Side-chain swaps in a nanobody directed at a bacterial glyoxalase family protein

The surface covered by the starting nanobody (VHH) was a largely nonpolar stretch of strands and adjoining loops on a bacterial glyoxalase family protein, with some acidic residues among them. All structures and binding outcomes described here were computed predictions, and none was measured.

Target sequence: MLKKLWCNMMVADVNKAIEFYADVLGFQHVMSVPMGAEEVLFQHDRNKVLVYALIKNGDIELMLQEQKSLRENIPAFADSADISSSAVLYFEVDDLETLAARLKTQCEVVRDLHDTFYGMKEFYVKDLNGYVLGFAQPAAR

Starting binder sequence: QVQLQESGGGLVQAGGSLRLSCAASGNAYGTNYMGWYRQAPGKEREFVAAIFPGGATFYADSVKGRFTISRDNAKNTVYLQMNSLKPEDTAVYYCASLLGNYWGQGTQVTVSS

Predicted structure:
């Protein structure tokens, strides 16, 4: 029986990823671990090189792990090429048009704002590491 | 609510080994991010090791290569295997639930020269 899902995303720079998800999607820093692991930080310290972070928006949690650290932890990622994924993080959001207008200035747009046959308005971008983020809201009638 | 109980401390000669245990009970979310800290007399409590979901482990430089944190999910217990102990490792060792800021009462480790 599944109990909980954590998505652990390989990232090139944990500080930049924390800032991206905070600025773009309102995620809050929960904790992080600096390189050398002399402490666990409960406030974001941009002056330290980080290997890991946990970030949260409501009930949605993401783990961010620096690529060398994650490759060492998960042998399947050892010696692999660039950070990549064939999965989409798909979010239902409020006020998609306001979000999309802001994201166009911050992110590579993968698919611009459009309506779908199944009644959703959607917008897709790439994050700083190339992960595809999808955003959806029920379309107006 | 998380409750933490450390055990396994004691007196050991330099170069020896000890294994500390931390039995955790309570909220599963609060027991997913566990760590060990230590406090020597007259010093501030310092980070030793942490274990996170997916088996990610992190160590303070002063213990890396000598200490190993591990977890037995069936027993809801976190361990700290301490090898090649030095007198500088003498401290009270505390288990912690990092997200809830829960702490055990601590277990004394004393390393004699």
């Amino acid at each position: 029986m599944l109990k909980k899902l954590w998505c652990n995303m390989m990232v090139a720079d944990v500080n930049k990823a924390i800032e991206f998800y905070a600025d773009v999607l309102g995620f809050q820093h929960v904790m992080s671990v600096p390189m050398g692991a002399e402490e666990v930080l409960f406030q974001h310290d941009r002056n330290k090189v980080l290997v890991y972070a946990l970030i949260k928006n409501g009930d949605i949690e993401l783990m961010l792990q620096e690529q060398k650290s994650l490759r060492e932890n998960i042998p399947a990622f050892a010696d692999s090429a660039d950070i990549s994924s064939s999965a989409v993080l798909y979010f239902e959001v409020d006020d998609l048009e306001t979000l999309a207008a802001r994201l166009k200035t911050q992110c590579e747009v993968v698919r611009d704002l459009h309506d779908t046959f199944y009644g959703m308005k959607e917008f897709y971008v790439k994050d700083l590491n190339g992960y595809v983020l999808g955003f959806a809201q029920p379309a107006a009638r | 609510q998380v409750q933490l109980q450390e055990s396994g401390g004691g007196l050991v000669q330099a170069g020896g080994s000890l294994r500390l245990s931390c039995a955790a009970s309570g909220n599963a979310y609060g027991t997913n991010y566990m760590g060990w800290y230590r406090q020597a007399p007259g010093k501030e409590r310092e980070f030793v090791a942490a274990i996170f979901p997916g088996g990610a482990t992190f160590y303070a430089d002063s213990v890396k290569g000598r200490f190993t944190i591990s977890r037995d999910n069936a027993k809801n217990t976190v361990y700290l295997q301490m090898n090649s102990l030095k007198p500088e490792d003498t401290a009270v060792y505390y288990c912690a639930s990092l997200l809830g800021n829960y702490w055990g009462q601590g277990t004394q480790v004393t390393v004699s020269s």

Residues were numbered sequentially along each chain, not by an antibody scheme. The target's strands contributed Met31, Val33, Val51, Tyr52, Leu54 and Met63 to the site, and its loops contributed Trp6, Phe42 and the segment from Ala37 to Val40. Each round altered the best binder so far, termed the baseline, and was judged against it.

Round 1. Binder tyrosine 33, in CDR1, was swapped to phenylalanine. The tyrosine had hydrogen-bonded to target Trp6 and rested against Met31 and Leu54. The change helped predicted binding, and the variant became the baseline. Phe33 gave up the hydrogen bond but packed against target Trp6, Met31, Leu54 and Met63, while binder Tyr29 also reached Trp6. This nonpolar patch probably suited a plain ring better than one bearing a hydroxyl, which is costly to strip of water.

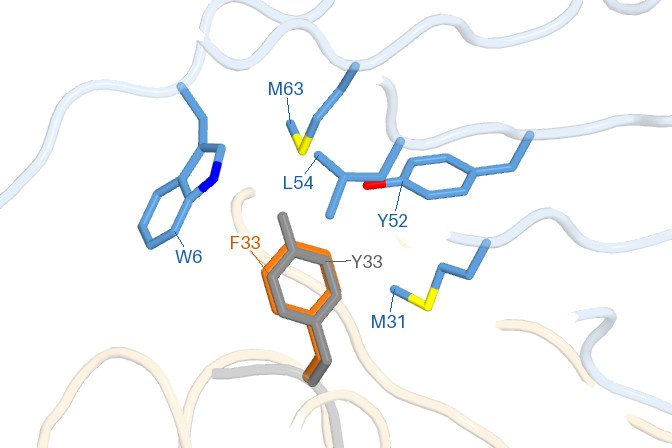
Tyrosine 33 to phenylalanine, with the old side chain in gray, the new one in orange, and target Trp6, Met31, Tyr52, Leu54 and Met63 in blue. Dashes in these pictures mark polar contacts in a single prediction; the text goes by what most predictions agree on, which may be fewer bonds.

Round 2. The swap was tyrosine 59 to phenylalanine, at a CDR2 position that had only grazed target Gly36 and Ala37. Its effect was essentially to leave predicted binding as it was, and the baseline stood. The phenylalanine brushed the same loop just as lightly, suggesting that the hydroxyl had contributed little.

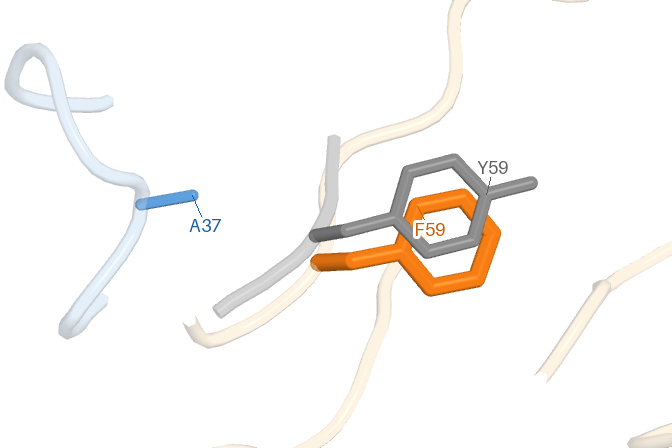
Tyrosine 59 to phenylalanine, shown with target Ala37.

Round 3. Asparagine 32, which lay against target Trp6 from CDR1, was changed to serine. Following this swap, the binder was predicted to bind about as strongly as before, so Asn32 was retained. Serine also met the target tryptophan, a contact that apparently did not require the amide.

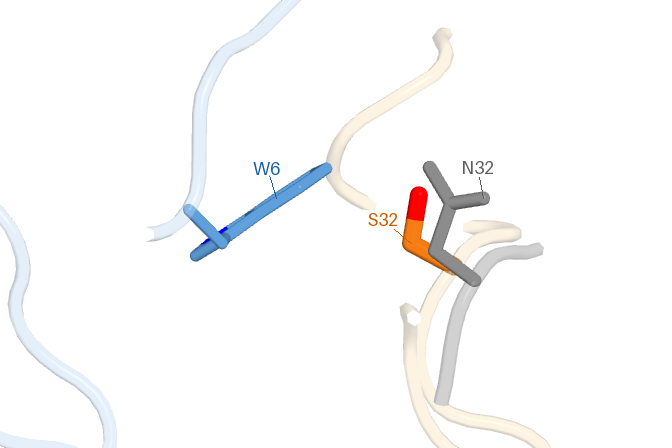
Asparagine 32 to serine, beside target Trp6.

Round 4. Binder phenylalanine 33, in contact with target Trp6, Met31, Leu54 and Met63, was swapped to tryptophan. The change was roughly neutral for modelled binding and was not adopted. Trp33 kept target Trp6, Met31 and Leu54 and formed a hydrogen bond to Tyr52, but it lost Met63, and binder Tyr29 no longer reached Trp6. The patch seemed to accommodate a larger aromatic ring, with gains and losses cancelling.

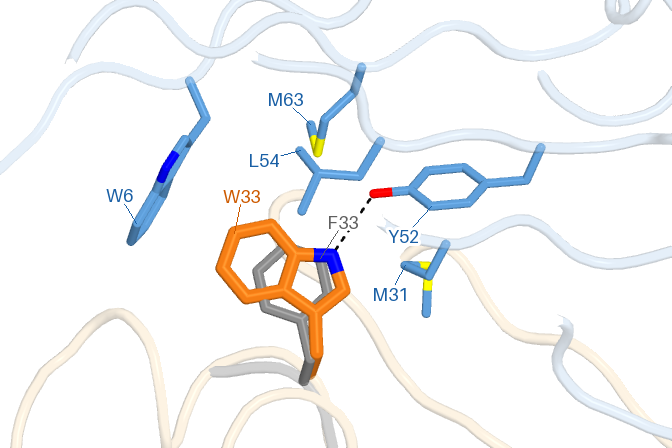
Phenylalanine 33 to tryptophan, among target Trp6, Met31, Tyr52, Leu54 and Met63.

Round 5. Two CDR1 swaps were combined, asparagine 32 to phenylalanine and phenylalanine 33 to leucine. Both original residues had touched target Trp6, and Phe33 had also met target Met31, Leu54 and Met63. What the pair did was reduce predicted binding sharply, and it was discarded. No reliable arrangement of the complex emerged, so new contacts could not be read. Crowding at position 32 or loss of the ring at 33 could have been responsible, but the two were not separated.

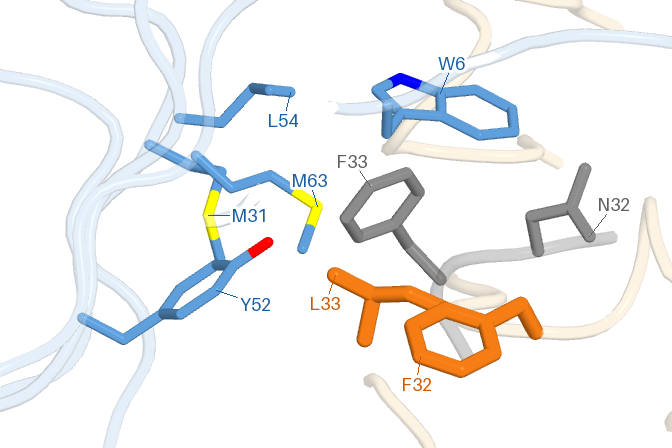
Asparagine 32 to phenylalanine and phenylalanine 33 to leucine, with target Trp6, Met31, Tyr52, Leu54 and Met63.

Round 6. In CDR2, phenylalanine 52 was swapped to aspartate. Its ring had been seated on target Met31, Val33 and Tyr52. After the swap, the binder was expected to bind far more weakly, and the baseline was kept. The variant could not be placed on the target with confidence. Aspartate probably both removed a broad packing surface and brought a charge to a nonpolar patch that offered it no counter-charge.

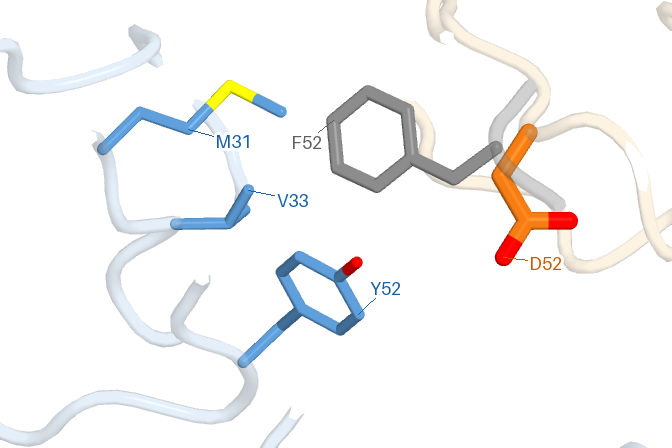
Phenylalanine 52 to aspartate, with the variant overlaid on the earlier design's pose beside target Met31, Val33 and Tyr52.

Round 7. Phenylalanine 33 to leucine was paired with alanine 56 to glutamate, in CDR2. The phenylalanine had engaged target Trp6, Met31, Leu54 and Met63, whereas the alanine had scarcely reached target Gln65 and Asn73. The double change hurt predicted binding severely and was dropped. The binding geometry was too uncertain to assign contacts. Sharing Leu33 with round 5 cast suspicion on the loss of the aromatic ring, although leucine was never tested alone and the new charge may also have mattered.

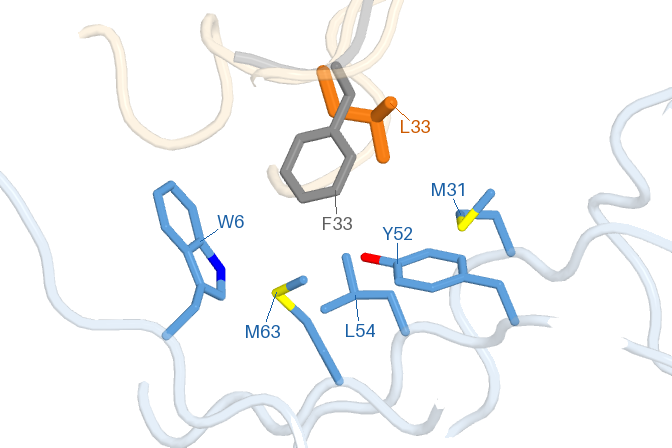
Phenylalanine 33 to leucine, with target Trp6, Met31, Tyr52, Leu54 and Met63.

Round 8. Binder alanine 56, only marginally in contact with target Gln65 and Asn73, was swapped to isoleucine. The effect was to boost predicted binding, and Ile56 joined Phe33 in the baseline. The isoleucine packed against both Gln65, on a target strand, and Asn73, on a helix. Its longer, branched side chain plausibly filled space that a methyl group had left open, since even polar residues offer surface for close packing.

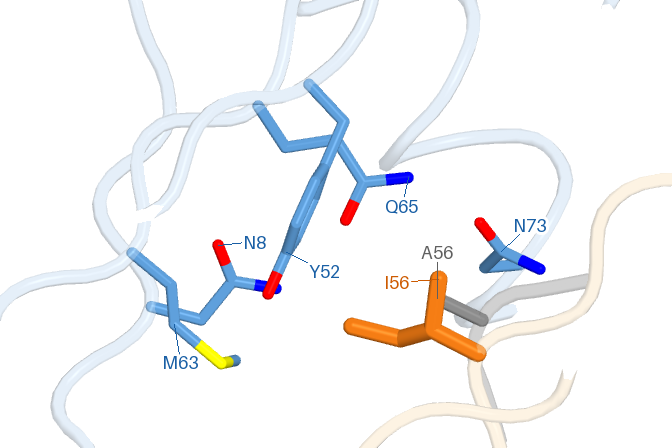
Alanine 56 to isoleucine, near target Asn8, Tyr52, Met63, Gln65 and Asn73.

Round 9. Asparagine 101, a CDR3 residue without persistent contact with the target, was changed to glycine. With this swap, the binder was computed to bind about as strongly as before, and the baseline did not change. Glycine made no lasting contact either, consistent with a position outside the interface.

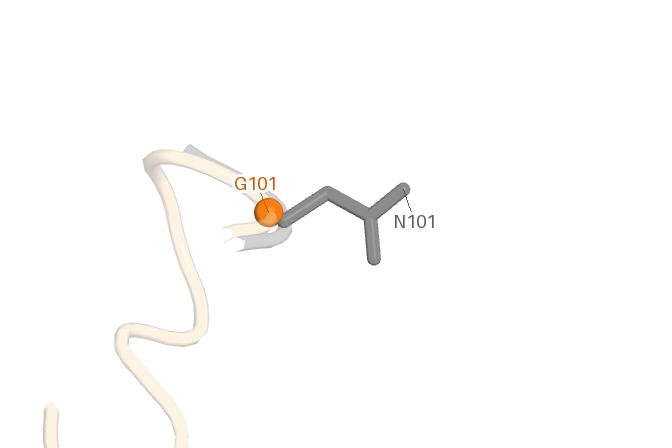
Asparagine 101 to glycine, with no target residue near enough to be drawn.

Round 10. The swaps were phenylalanine 52 to methionine in CDR2 and leucine 99 to phenylalanine in CDR3. Phe52 had covered target Met31, Val33 and Tyr52, and Leu99 had adjoined target Met31 and Leu54. The combined change hurt modelled binding and was set aside. Met52 kept target Met31 and Tyr52 but lost Val33, while Phe99 kept target Leu54 and traded Met31 for Val30. Binder Phe33 also parted from Met31. Looser packing around that methionine was a plausible cause, though neither swap could be blamed individually.

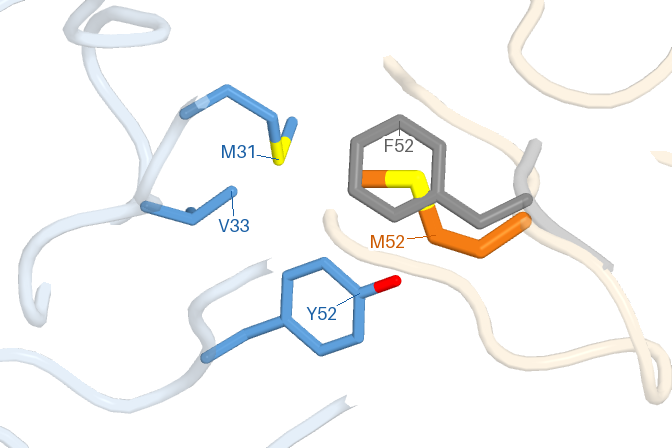
Phenylalanine 52 to methionine, with target Met31, Val33 and Tyr52.

Round 11. Tyrosine 29 to serine and asparagine 32 to proline were introduced together in CDR1. The tyrosine had lain against target Lys4 and Glu61, hydrogen-bonding to the latter, and the asparagine had touched target Trp6. Following these swaps, the binder was predicted to bind more strongly, and both entered the baseline. Ser29 had no stable target contact, Pro32 rested on target Trp6, and binder Ile56 gained contact with target Ile74. Proline may have stiffened the loop while presenting a nonpolar ring to the tryptophan, but the gain could be credited only to the pair.

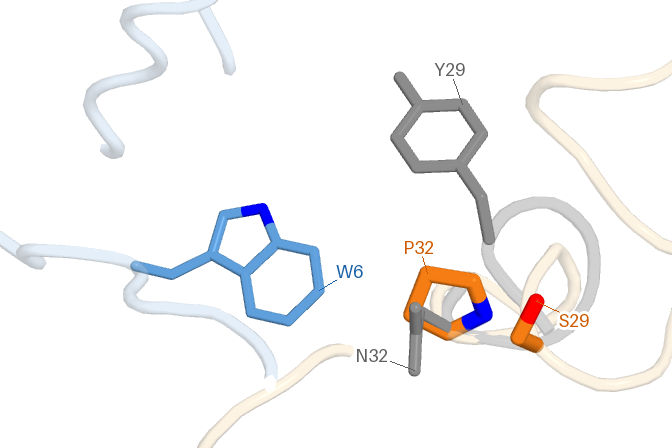
Tyrosine 29 to serine and asparagine 32 to proline, with the old binder superimposed on the new pose and target Trp6 drawn.

Round 12. Leucine 98, which leaned on target Phe42 from CDR3, was swapped to tryptophan. What this did was greatly reduce predicted binding, so Leu98 stayed. Despite its size, the tryptophan hardly met target Phe42, and a contact gained between binder Pro53 and target Met63 did not compensate. The rigid indole was probably too bulky to sit where leucine had fitted.

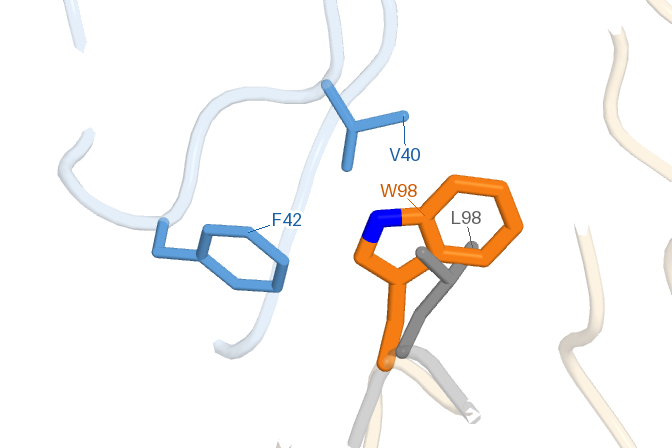
Leucine 98 to tryptophan, beside target Val40 and Phe42.

Round 13. Binder tyrosine 59, lightly touching target Gly36 and Ala37, was changed to threonine. Afterward, the binder was expected to hold the target about as strongly as before, and the swap was not carried forward. Threonine skimmed the same residues, and binder Asp61 came against target Gly36. Together with round 2, this suggested that neither the hydroxyl nor the ring mattered much here.

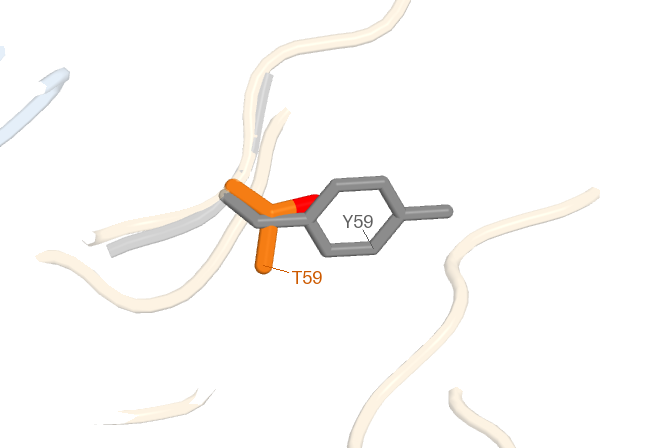
Tyrosine 59 to threonine, with no target residue within drawing distance.

Round 14. Binder isoleucine 56, by then packed against target Asn73 and Ile74, was swapped to proline. The change hurt computed binding greatly, and the baseline stood. Proline made only glancing contact with target Gln65 and Asn73, much as alanine had. Its short reach probably forfeited the packing, and its constrained backbone may also have distorted CDR2.

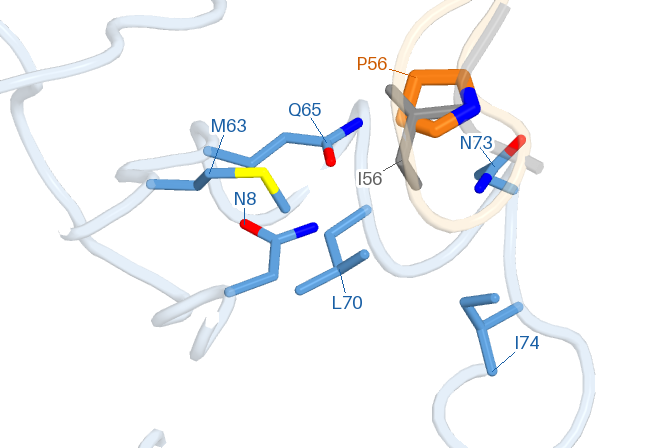
Isoleucine 56 to proline, with target Asn8, Met63, Gln65, Leu70, Asn73 and Ile74.

Round 15. The swap was leucine 98 to valine, at the CDR3 position facing target Phe42. Its effect was to reduce predicted binding, and leucine was again retained. Valine touched target Val40 as well as Phe42, and binder Asp61 gained target Gly36, so the contacts did not explain the loss. With tryptophan also disfavored, the site may have preferred leucine's particular length and branching.

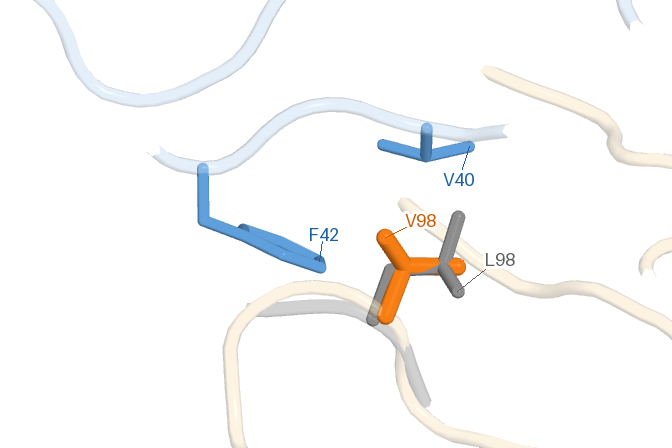
Leucine 98 to valine, beside target Val40 and Phe42.

Round 16. Two CDR2 swaps were made, isoleucine 56 to glutamine and phenylalanine 58 to isoleucine. Ile56 had contacted target Asn73 and Ile74, and Phe58 had lain across target Val33, Val51 and Tyr52. Following these swaps, the binder was predicted to bind far more weakly, and neither was kept. No dependable model of the complex resulted. Added polarity at 56 and loss of the ring at 58 might each have weakened nonpolar packing, but their shares remained unknown.

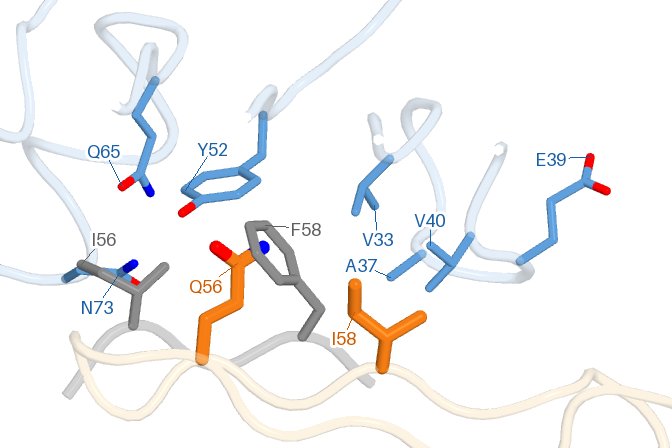
Isoleucine 56 to glutamine and phenylalanine 58 to isoleucine, with target Val33, Ala37, Glu39, Val40, Tyr52, Gln65 and Asn73.

Round 17. Binder phenylalanine 58, resting on target Val33, Val51 and Tyr52, was swapped to tryptophan. The change hurt predicted binding and was not adopted. Trp58 preserved those contacts and added target Ala37, but binder Ile56 lost its hold on target Ile74. The larger ring may have shifted CDR2 enough to disturb its neighbor's packing.

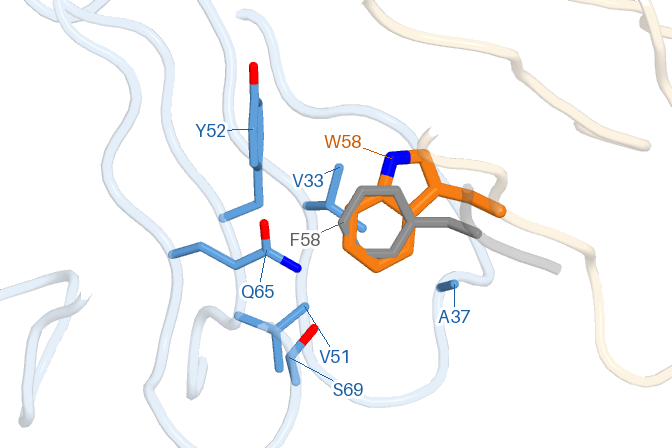
Phenylalanine 58 to tryptophan, with target Val33, Ala37, Val51, Tyr52, Gln65 and Ser69.

The best design overall was the baseline established in round 11, carrying tyrosine 29 to serine, asparagine 32 to proline, tyrosine 33 to phenylalanine and alanine 56 to isoleucine. It was predicted to bind far better than the starting nanobody, and its interface was modelled with confidence.

Final binder sequence: QVQLQESGGGLVQAGGSLRLSCAASGNASGTPFMGWYRQAPGKEREFVAAIFPGGITFYADSVKGRFTISRDNAKNTVYLQMNSLKPEDTAVYYCASLLGNYWGQGTQVTVSS

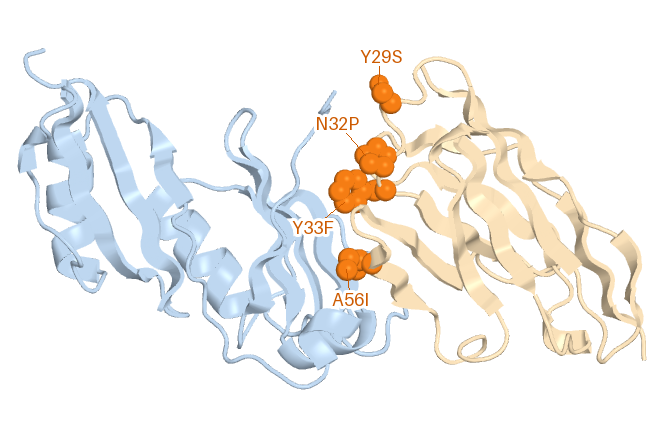
The whole final complex, with the target in pale blue, the binder in pale orange and the side chains that differ from the start as orange spheres.

Taken together, the predictions favored closely fitted nonpolar side chains against this target. Binder position 33 was best served by phenylalanine, or about equally tryptophan, over target Trp6, Met31 and Leu54. Phenylalanine was preferred at binder positions 52 and 58, which between them covered target Met31, Val33, Val51 and Tyr52. Isoleucine was favored at 56, reaching target Asn73 and Ile74, and leucine at 98, against target Phe42. Binder Pro32, on target Trp6, was favored in combination with Ser29.

The remaining packing came from binder Leu99 on target Met31 and Leu54, binder Pro53 on target Trp6, and framework Phe47 along the target loop from Ala37 to Val40, though none of these was varied alone. Binder Asp61 stayed near the like-charged target Glu38, a possible repulsion that went untested. Binder positions 59 and 101 were indifferent to the swaps tried.

The predictions argued against aspartate at binder position 52, proline at 56, tryptophan at 58, and either tryptophan or valine at 98. Leucine at 33, phenylalanine at 32 or 99, methionine at 52, glutamate or glutamine at 56 and isoleucine at 58 were also suspect, but only from paired swaps. Extra bulk or an additional hydrogen bond gave no assurance of improvement, and the models appeared chiefly to favor a side chain whose shape matched the surface beneath it.